# A minibinder at the surface of SixA

The target is the phosphohistidine phosphatase SixA from Actinomycetota: MQLYLVRHAEATPGDPDELRPLSDEGREQARELGERLRADGVAPDVVLTSPLLRARETGEALARATGARYEADARLAPGATVETVKEAVSGRGERVVVVGHQPDCGRIAATLGGGEEPRFPAAGMVVLQL

The starting binder is an 85-residue minibinder: SKELEKRINKYIKFFEKLLSHKDPEVRELARNILYAARMKDLERKLKHYINVVKEMLKYVDGEDKKAAEIALKDFQEALKILQAQ

Modelled complex:
């Protein structure tokens, strides 16, 4: 299966942390990424997100652009690993988008890719094979 | 384990201070650590702290870098002690 691993877009400051929404710039970042996926003909079977609001809003924008459903999964919260991602995506199709956090995304990508840890800017994405 | 938890918790004030750091990447990483402080599994928490501080070291300088390096060494040592039990 193909894993589309995404770091959430830029969020506003705020309290409590789990309710920080995307900033205006973050919403534009997420919209642009979603448009890229649609233009490239990517049709995910599902978009899974960390339960934190900034990840959910990022995932919603990607789901909207590609026609996929989106849902939160607690296993994708900060501290996610290759193992927790594999559990979350199990049985969810051949193309799954996962929206998570740094430094989790960079470390997951390095482990699955077998190489150096990539840079992961806000709304950055790496495609990996599971 | 109570002693190891006390050892790592002394750095919480440092990470709280970083919530006001000039670099948005540092602020996000500080929030990540403070969110992870809620984890009950000490080994998982320590591994995550180490990962976050390693990433943080790419962005901090000066006194913040020195403090982060000290924290990283302490977290790595605490993890070794925990895993030897």
């Amino acid at each position: 299966m193909q894993l589309y691993l995404v770091r959430h877009a830029e969020a506003t400051p705020g309290d409590p942390d789990e309710l920080r929404p995307l900033s205006d710039e973050g919403r534009e970042q997420a919209r642009e990424l979603g448009e890229r996926l649609r233009a490239d003909g990517v049709a995910p079977d599902v978009v899974l997100t960390s339960p934190l609001l900034r990840a959910r809003e990022t995932g919603e924008a990607l789901a909207r652009a590609t026609g996929a459903r989106y849902e939160a999964d607690a296993r994708l919260a900060p501290g996610a690993t290759v193992e927790t991602v594999k559990e979350a995506v199990s049985g969810r199709g051949e193309r799954v988008v996962v929206v998570g956090h740094q430094p989790d995304c960079g470390r997951i990508a390095a482990t699955l890719g077998g190489g150096e840890e990539p840079r992961f800017p806000a709304a950055g994405m790496v495609v990996l094979q599971l | 384990s109570k002693e190891l938890e006390k050892r790592i918790n002394k750095y919480i004030k440092f990470f709280e201070k970083l919530l006001s750091h000039k670099d948005p990447e540092v602020r996000e990483l500080a929030r990540n650590i403070l969110y992870a402080a809620r984890m009950k599994d000490l080994e998982r928490k320590l591994k995550h702290y180490i990962n976050v501080v390693k990433e943080m070291l790419k962005y901090v300088d000066g006194e913040d870098k020195k403090a982060a390096e000290i924290a990283l060494k302490d977290f790595q040592e605490a993890l070794k002690i925990l895993q030897a039990q």

The site consists mostly of target loops. It offers positive charges at R7, R20, R54, R107 and R119, negative charges at D17, E18, D104 and E117, and nonpolar surface at L52, A77, P78 and P103. The binder faces it with helices 2 and 3.

Every structure and every change in binding described here is computed, not measured. Each design is made from the best one so far, called the incumbent, and is compared with it.

## Helix 2 and the edge of the site

What happens when binder Y35, on helix 2, becomes isoleucine?

With Y35I, the modelled interaction gets much weaker. The tyrosine rests against target L52 and P78, whereas the new design has no reliable placement on the target. Isoleucine is hydrophobic but short and branched, so it probably cannot cover this patch as a broad ring does.

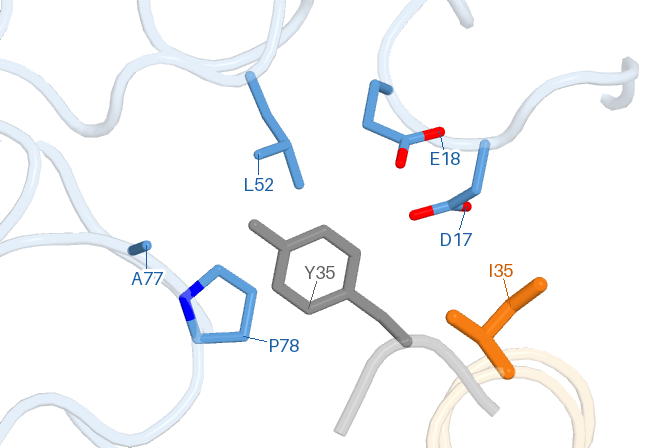
Y35I near target L52, A77 and P78, with the old side chain gray, the new one orange and target residues blue. In every panel, a dashed line is a polar contact in that particular model; the text follows the consensus of the predictions, so the two can differ.

How does histidine fare in place of binder R38, one turn further along?

R38H is predicted to bind far worse. Arginine forms a salt bridge with target E18, and with histidine the binder's position becomes uncertain. Being shorter and mostly uncharged, histidine is likely a poor partner for that glutamate.

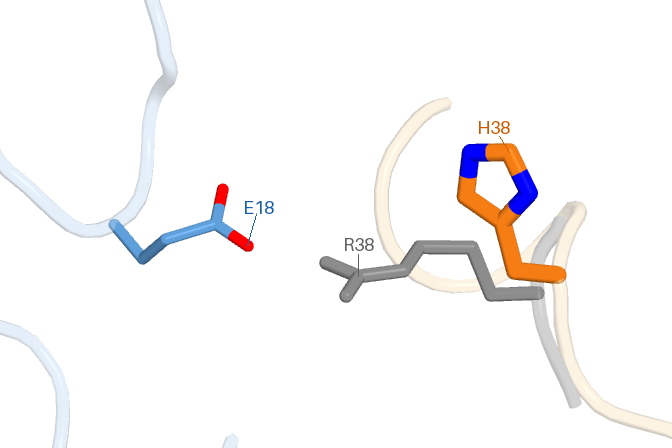
R38H beside target E18, overlaid on the incumbent's pose.

What follows from replacing E25, early in binder helix 2, with asparagine?

Computed binding goes down sharply with E25N. The glutamate pairs with the positive charge of target R7, while the asparagine design settles into no dependable pose. The replacement gives up both charge and reach, and either could matter.

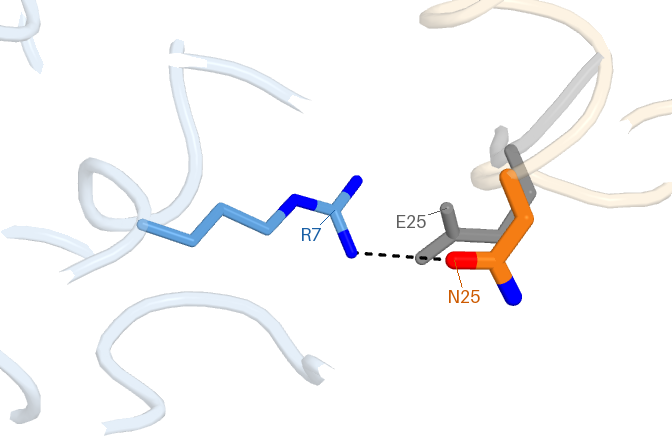
E25N beside target R7.

On binder helix 3, what does Y59K do?

The modelled interface deteriorates badly. Y59 only grazes target R119, yet the lysine design cannot be placed with confidence. Repulsion between lysine and that arginine is conceivable, but so faint a contact does not explain so large a loss.

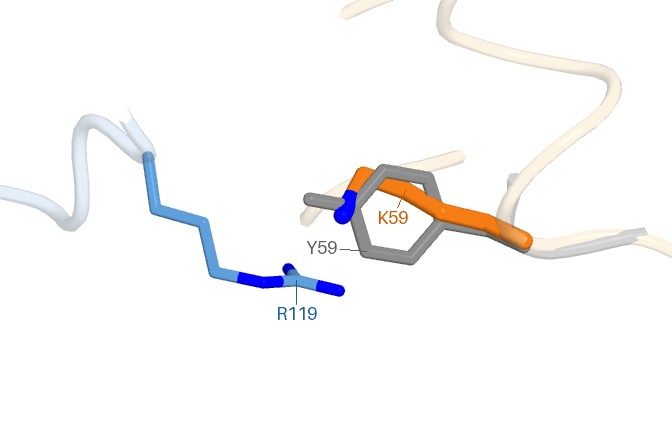
Y59K near target R119, overlaid on the incumbent's pose.

How does leucine compare with tyrosine at binder position 35?

Y35L is predicted to bind much worse. In place of a ring lying on target L52 and P78, there is no well-defined complex. Leucine branches differently from isoleucine and fares similarly, which suggests that hydrophobic character alone is insufficient here. The starting design remains the incumbent.

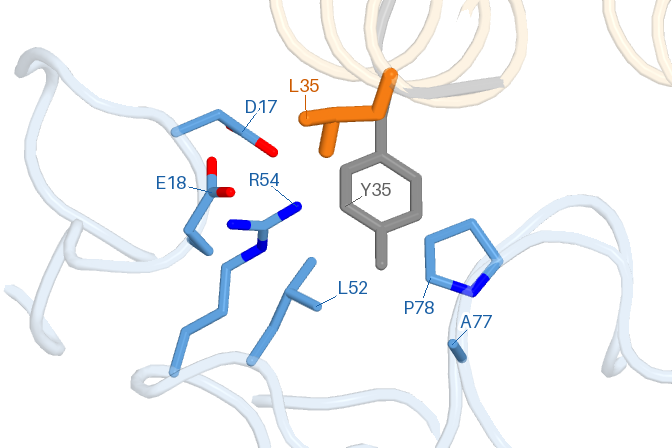
Y35L near target L52, A77 and P78, overlaid on the incumbent's pose.

## Around the target's charged side chains

What comes of turning binder N51, on helix 3, into aspartate?

The modelled interaction gets stronger with N51D. Asparagine lies against target R107 and hydrogen-bonds to it. Aspartate keeps the packing, makes a backbone hydrogen bond to R107 and adds a salt bridge with it. Elsewhere, binder K58 gains a salt bridge to target E117. The likely benefit is a complementary charge with almost no change of shape, and N51D is carried forward.

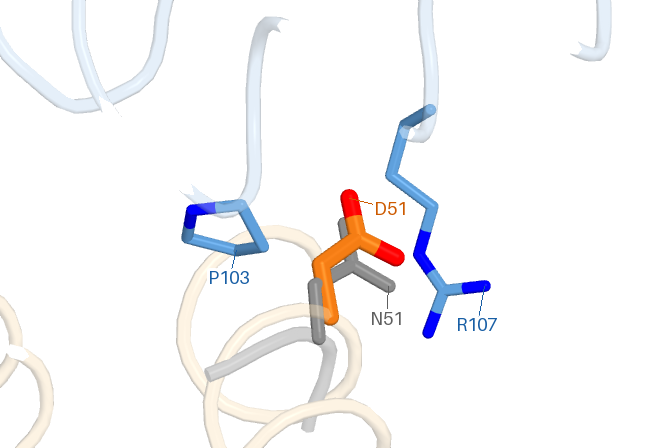
N51D with target P103 and R107.

What if the charge at binder position 28, on helix 2, is reversed?

E28R sends computed binding far down. The incumbent's glutamate forms a salt bridge with target R20, but no trustworthy arrangement emerges with arginine. An attraction has presumably become a repulsion.

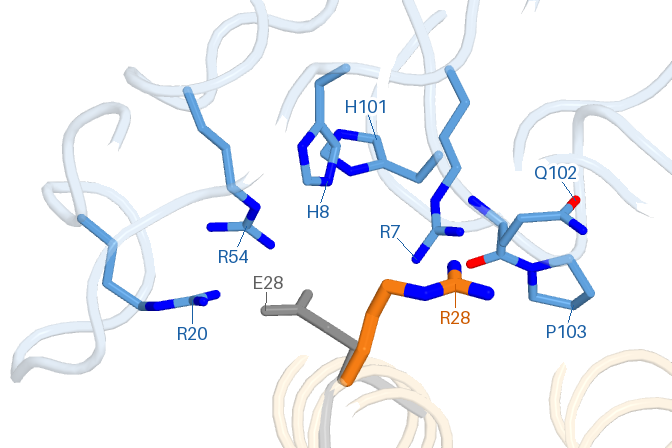
E28R among target R7, H8, R20 and R54, overlaid on the incumbent's pose.

Does leucine in place of binder E55, on helix 3, change the prediction?

E55L is predicted to bind worse. The glutamate sits against target P103, close to the like charge of target E117. Leucine removes that pairing and touches target Q102 and P103, and binder H48 now reaches P103 too. However, the salt bridge from binder K58 to target E117 disappears, a loss that may outweigh the added packing.

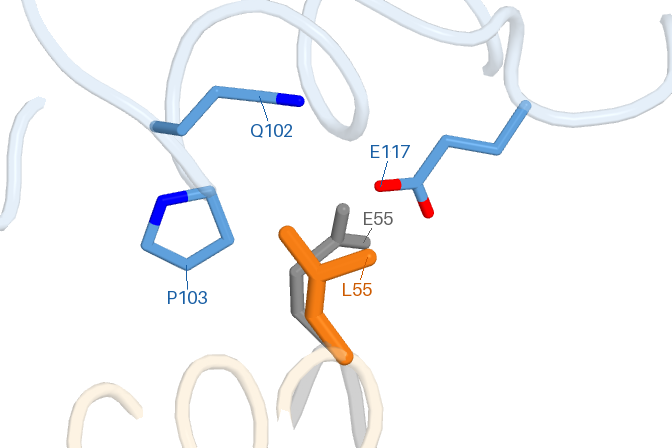
E55L with target Q102, P103 and E117.

How does the design respond to tyrosine in place of binder R31, on helix 2?

The modelled interface improves with R31Y. Arginine lies along target D17 and R20, bringing its positive charge close to that of R20. Tyrosine preserves the packing and adds a hydrogen bond to the backbone of target G14. Both the new bond and relief from repulsion plausibly help. The incumbent now carries R31Y and N51D.

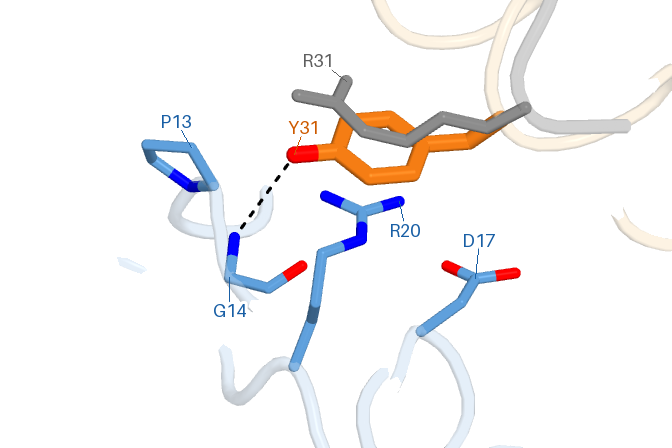
R31Y with target P13, G14, D17 and R20.

## Along the face of helix 2

What is the effect of trimming binder E25 to alanine?

E25A makes the modelled interaction much weaker. The salt bridge to target R7 is gone, and alanine keeps no lasting contact with the target. Binder R44 picks up a hydrogen bond to the backbone of target G79, apparently without making up the loss. Together with E25N, this points to a need for an acid that reaches R7.

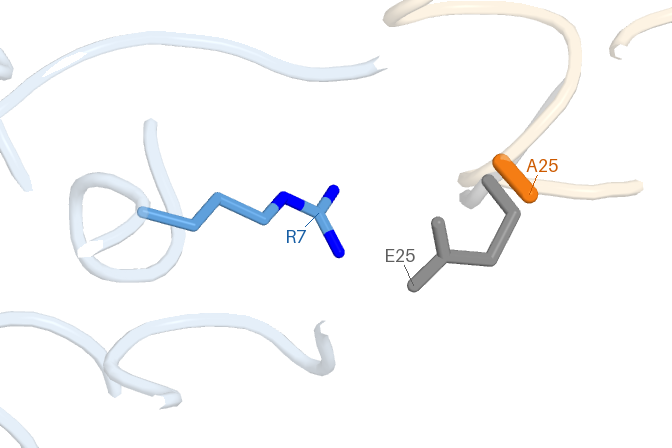
E25A beside target R7.

How does glutamine perform at binder position 28?

Computed binding drops steeply with E28Q. In this incumbent, the glutamate bridges to target R20 and R54, while the glutamine design finds no convincing position. Because glutamine has nearly the same size and can still form hydrogen bonds, the missing charge is the likeliest cause.

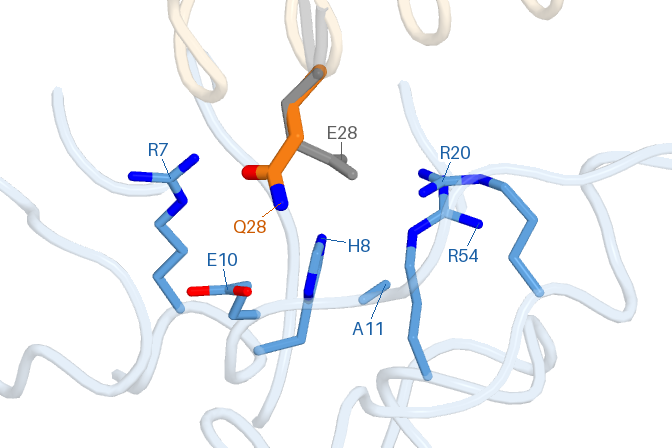
E28Q among target H8, R20 and R54, overlaid on the incumbent's pose.

Next door on the binder, what does L29T bring?

This design is predicted to bind far worse. Leucine only brushes target Q102 and P103, yet with threonine the binding mode is unresolved. Those light contacts do not account for the result. Threonine's lower preference for helices might unsettle helix 2, though that is conjecture.

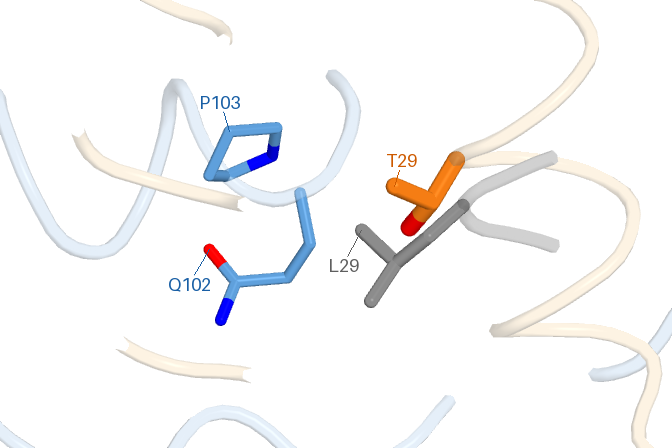
L29T near target Q102 and P103, overlaid on the incumbent's pose.

What happens with tyrosine at binder position 38?

With R38Y, the modelled interface deteriorates severely. The arginine's salt bridge to target E18 gives way to a complex too uncertain to interpret. Tyrosine is large but neutral, so this result, like that of R38H, suggests that the position needs a positive charge.

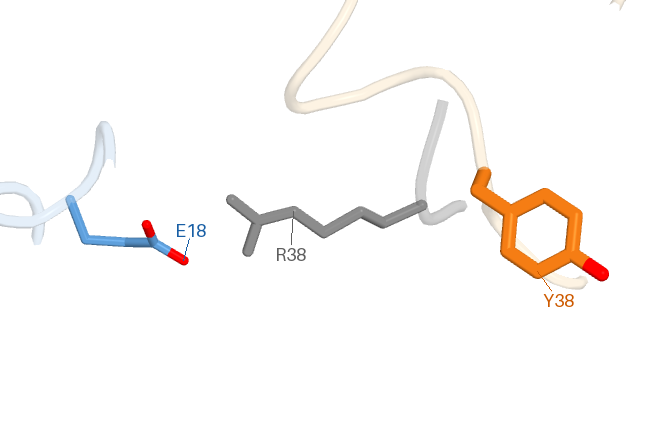
R38Y beside target E18, overlaid on the incumbent's pose.

And how does histidine fare at binder position 28?

The modelled interaction gets far weaker with E28H. Glutamate pairs with target R20 and R54, whereas histidine leaves the binder without a clear seat. Arginine, glutamine and histidine all lack the negative charge that this basic patch appears to require.

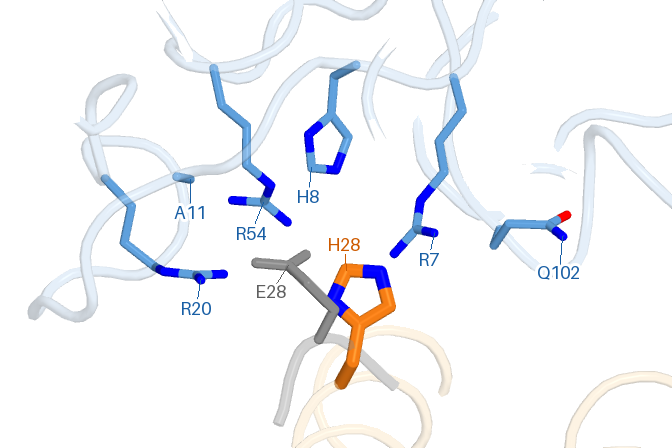
E28H among target R7, H8, R20 and R54.

## The target loops bearing P78 and E18

What results from replacing binder H48, on helix 3, with phenylalanine?

Computed binding goes up with H48F. Histidine contacts target G79, while phenylalanine spreads across target P78, G79 and P103. A larger, nonpolar ring probably suits this proline-rich surface. Helix 2 adjusts as well: binder N32 gains a hydrogen bond to target R54, and binder Y35 loses a contact with target E18. H48F joins the incumbent.

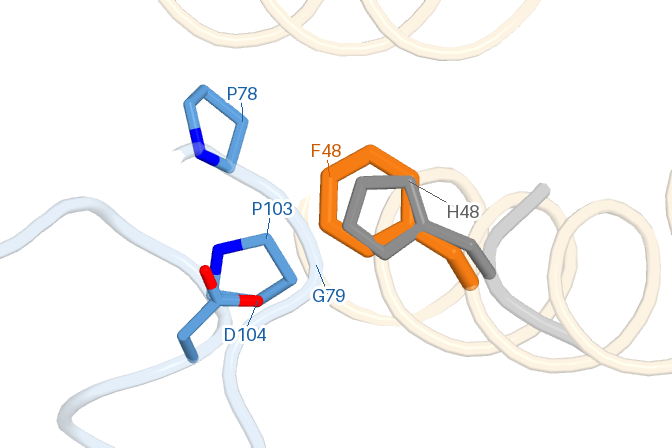
H48F with target P78, G79, P103 and D104.

What do I33F and R38K, made together on binder helix 2, produce?

The design is predicted to bind better, and both replacements are kept. Neither isoleucine nor phenylalanine at position 33 holds a steady contact with the target. Lysine at position 38 maintains the salt bridge to target E18, consistent with a need for positive charge there, and binder D51 gains packing against target P103. These contacts do not clearly explain the gain, and it cannot be assigned to either replacement alone.

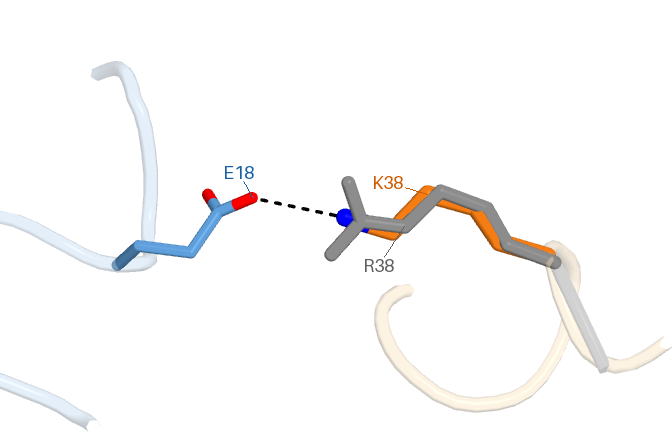
R38K beside target E18.

## The interface as a whole

The best design overall carries R31Y, I33F, R38K, H48F and N51D. It is predicted to bind far better than the start, through a confidently modelled interface.

Its sequence is: SKELEKRINKYIKFFEKLLSHKDPEVRELAYNFLYAAKMKDLERKLKFYIDVVKEMLKYVDGEDKKAAEIALKDFQEALKILQAQ

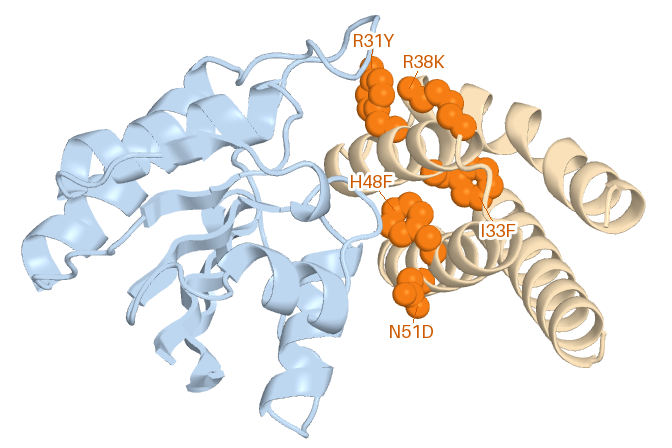
The whole final complex, with the target pale blue, the binder pale orange and side chains that differ from the start as orange spheres.

The predictions favor a binder that complements the target's charges. That means glutamate at binder position 25 for target R7, glutamate at 28 for target R20 and R54, aspartate at 51 for target R107, and lysine or arginine at 38 for target E18.

They also favor aromatic rings against the loops. Binder Y31 lies on target D17 and R20 and bonds to the backbone of G14, binder Y35 covers target L52, A77 and P78, and binder F48 covers target P78, G79 and P103. Binder N32 adds hydrogen bonds to target R54 and the Q102 backbone, and binder V52 rests on target P103, though neither is tested by replacement.

The predictions disfavor removing the charge at binder positions 25, 28 or 38, placing a positive charge beside target R20, and exchanging the ring of binder Y35 for a branched aliphatic chain. They also favor keeping binder L29, E55 and Y59 over the replacements tried, even though their contacts look slight or imperfect.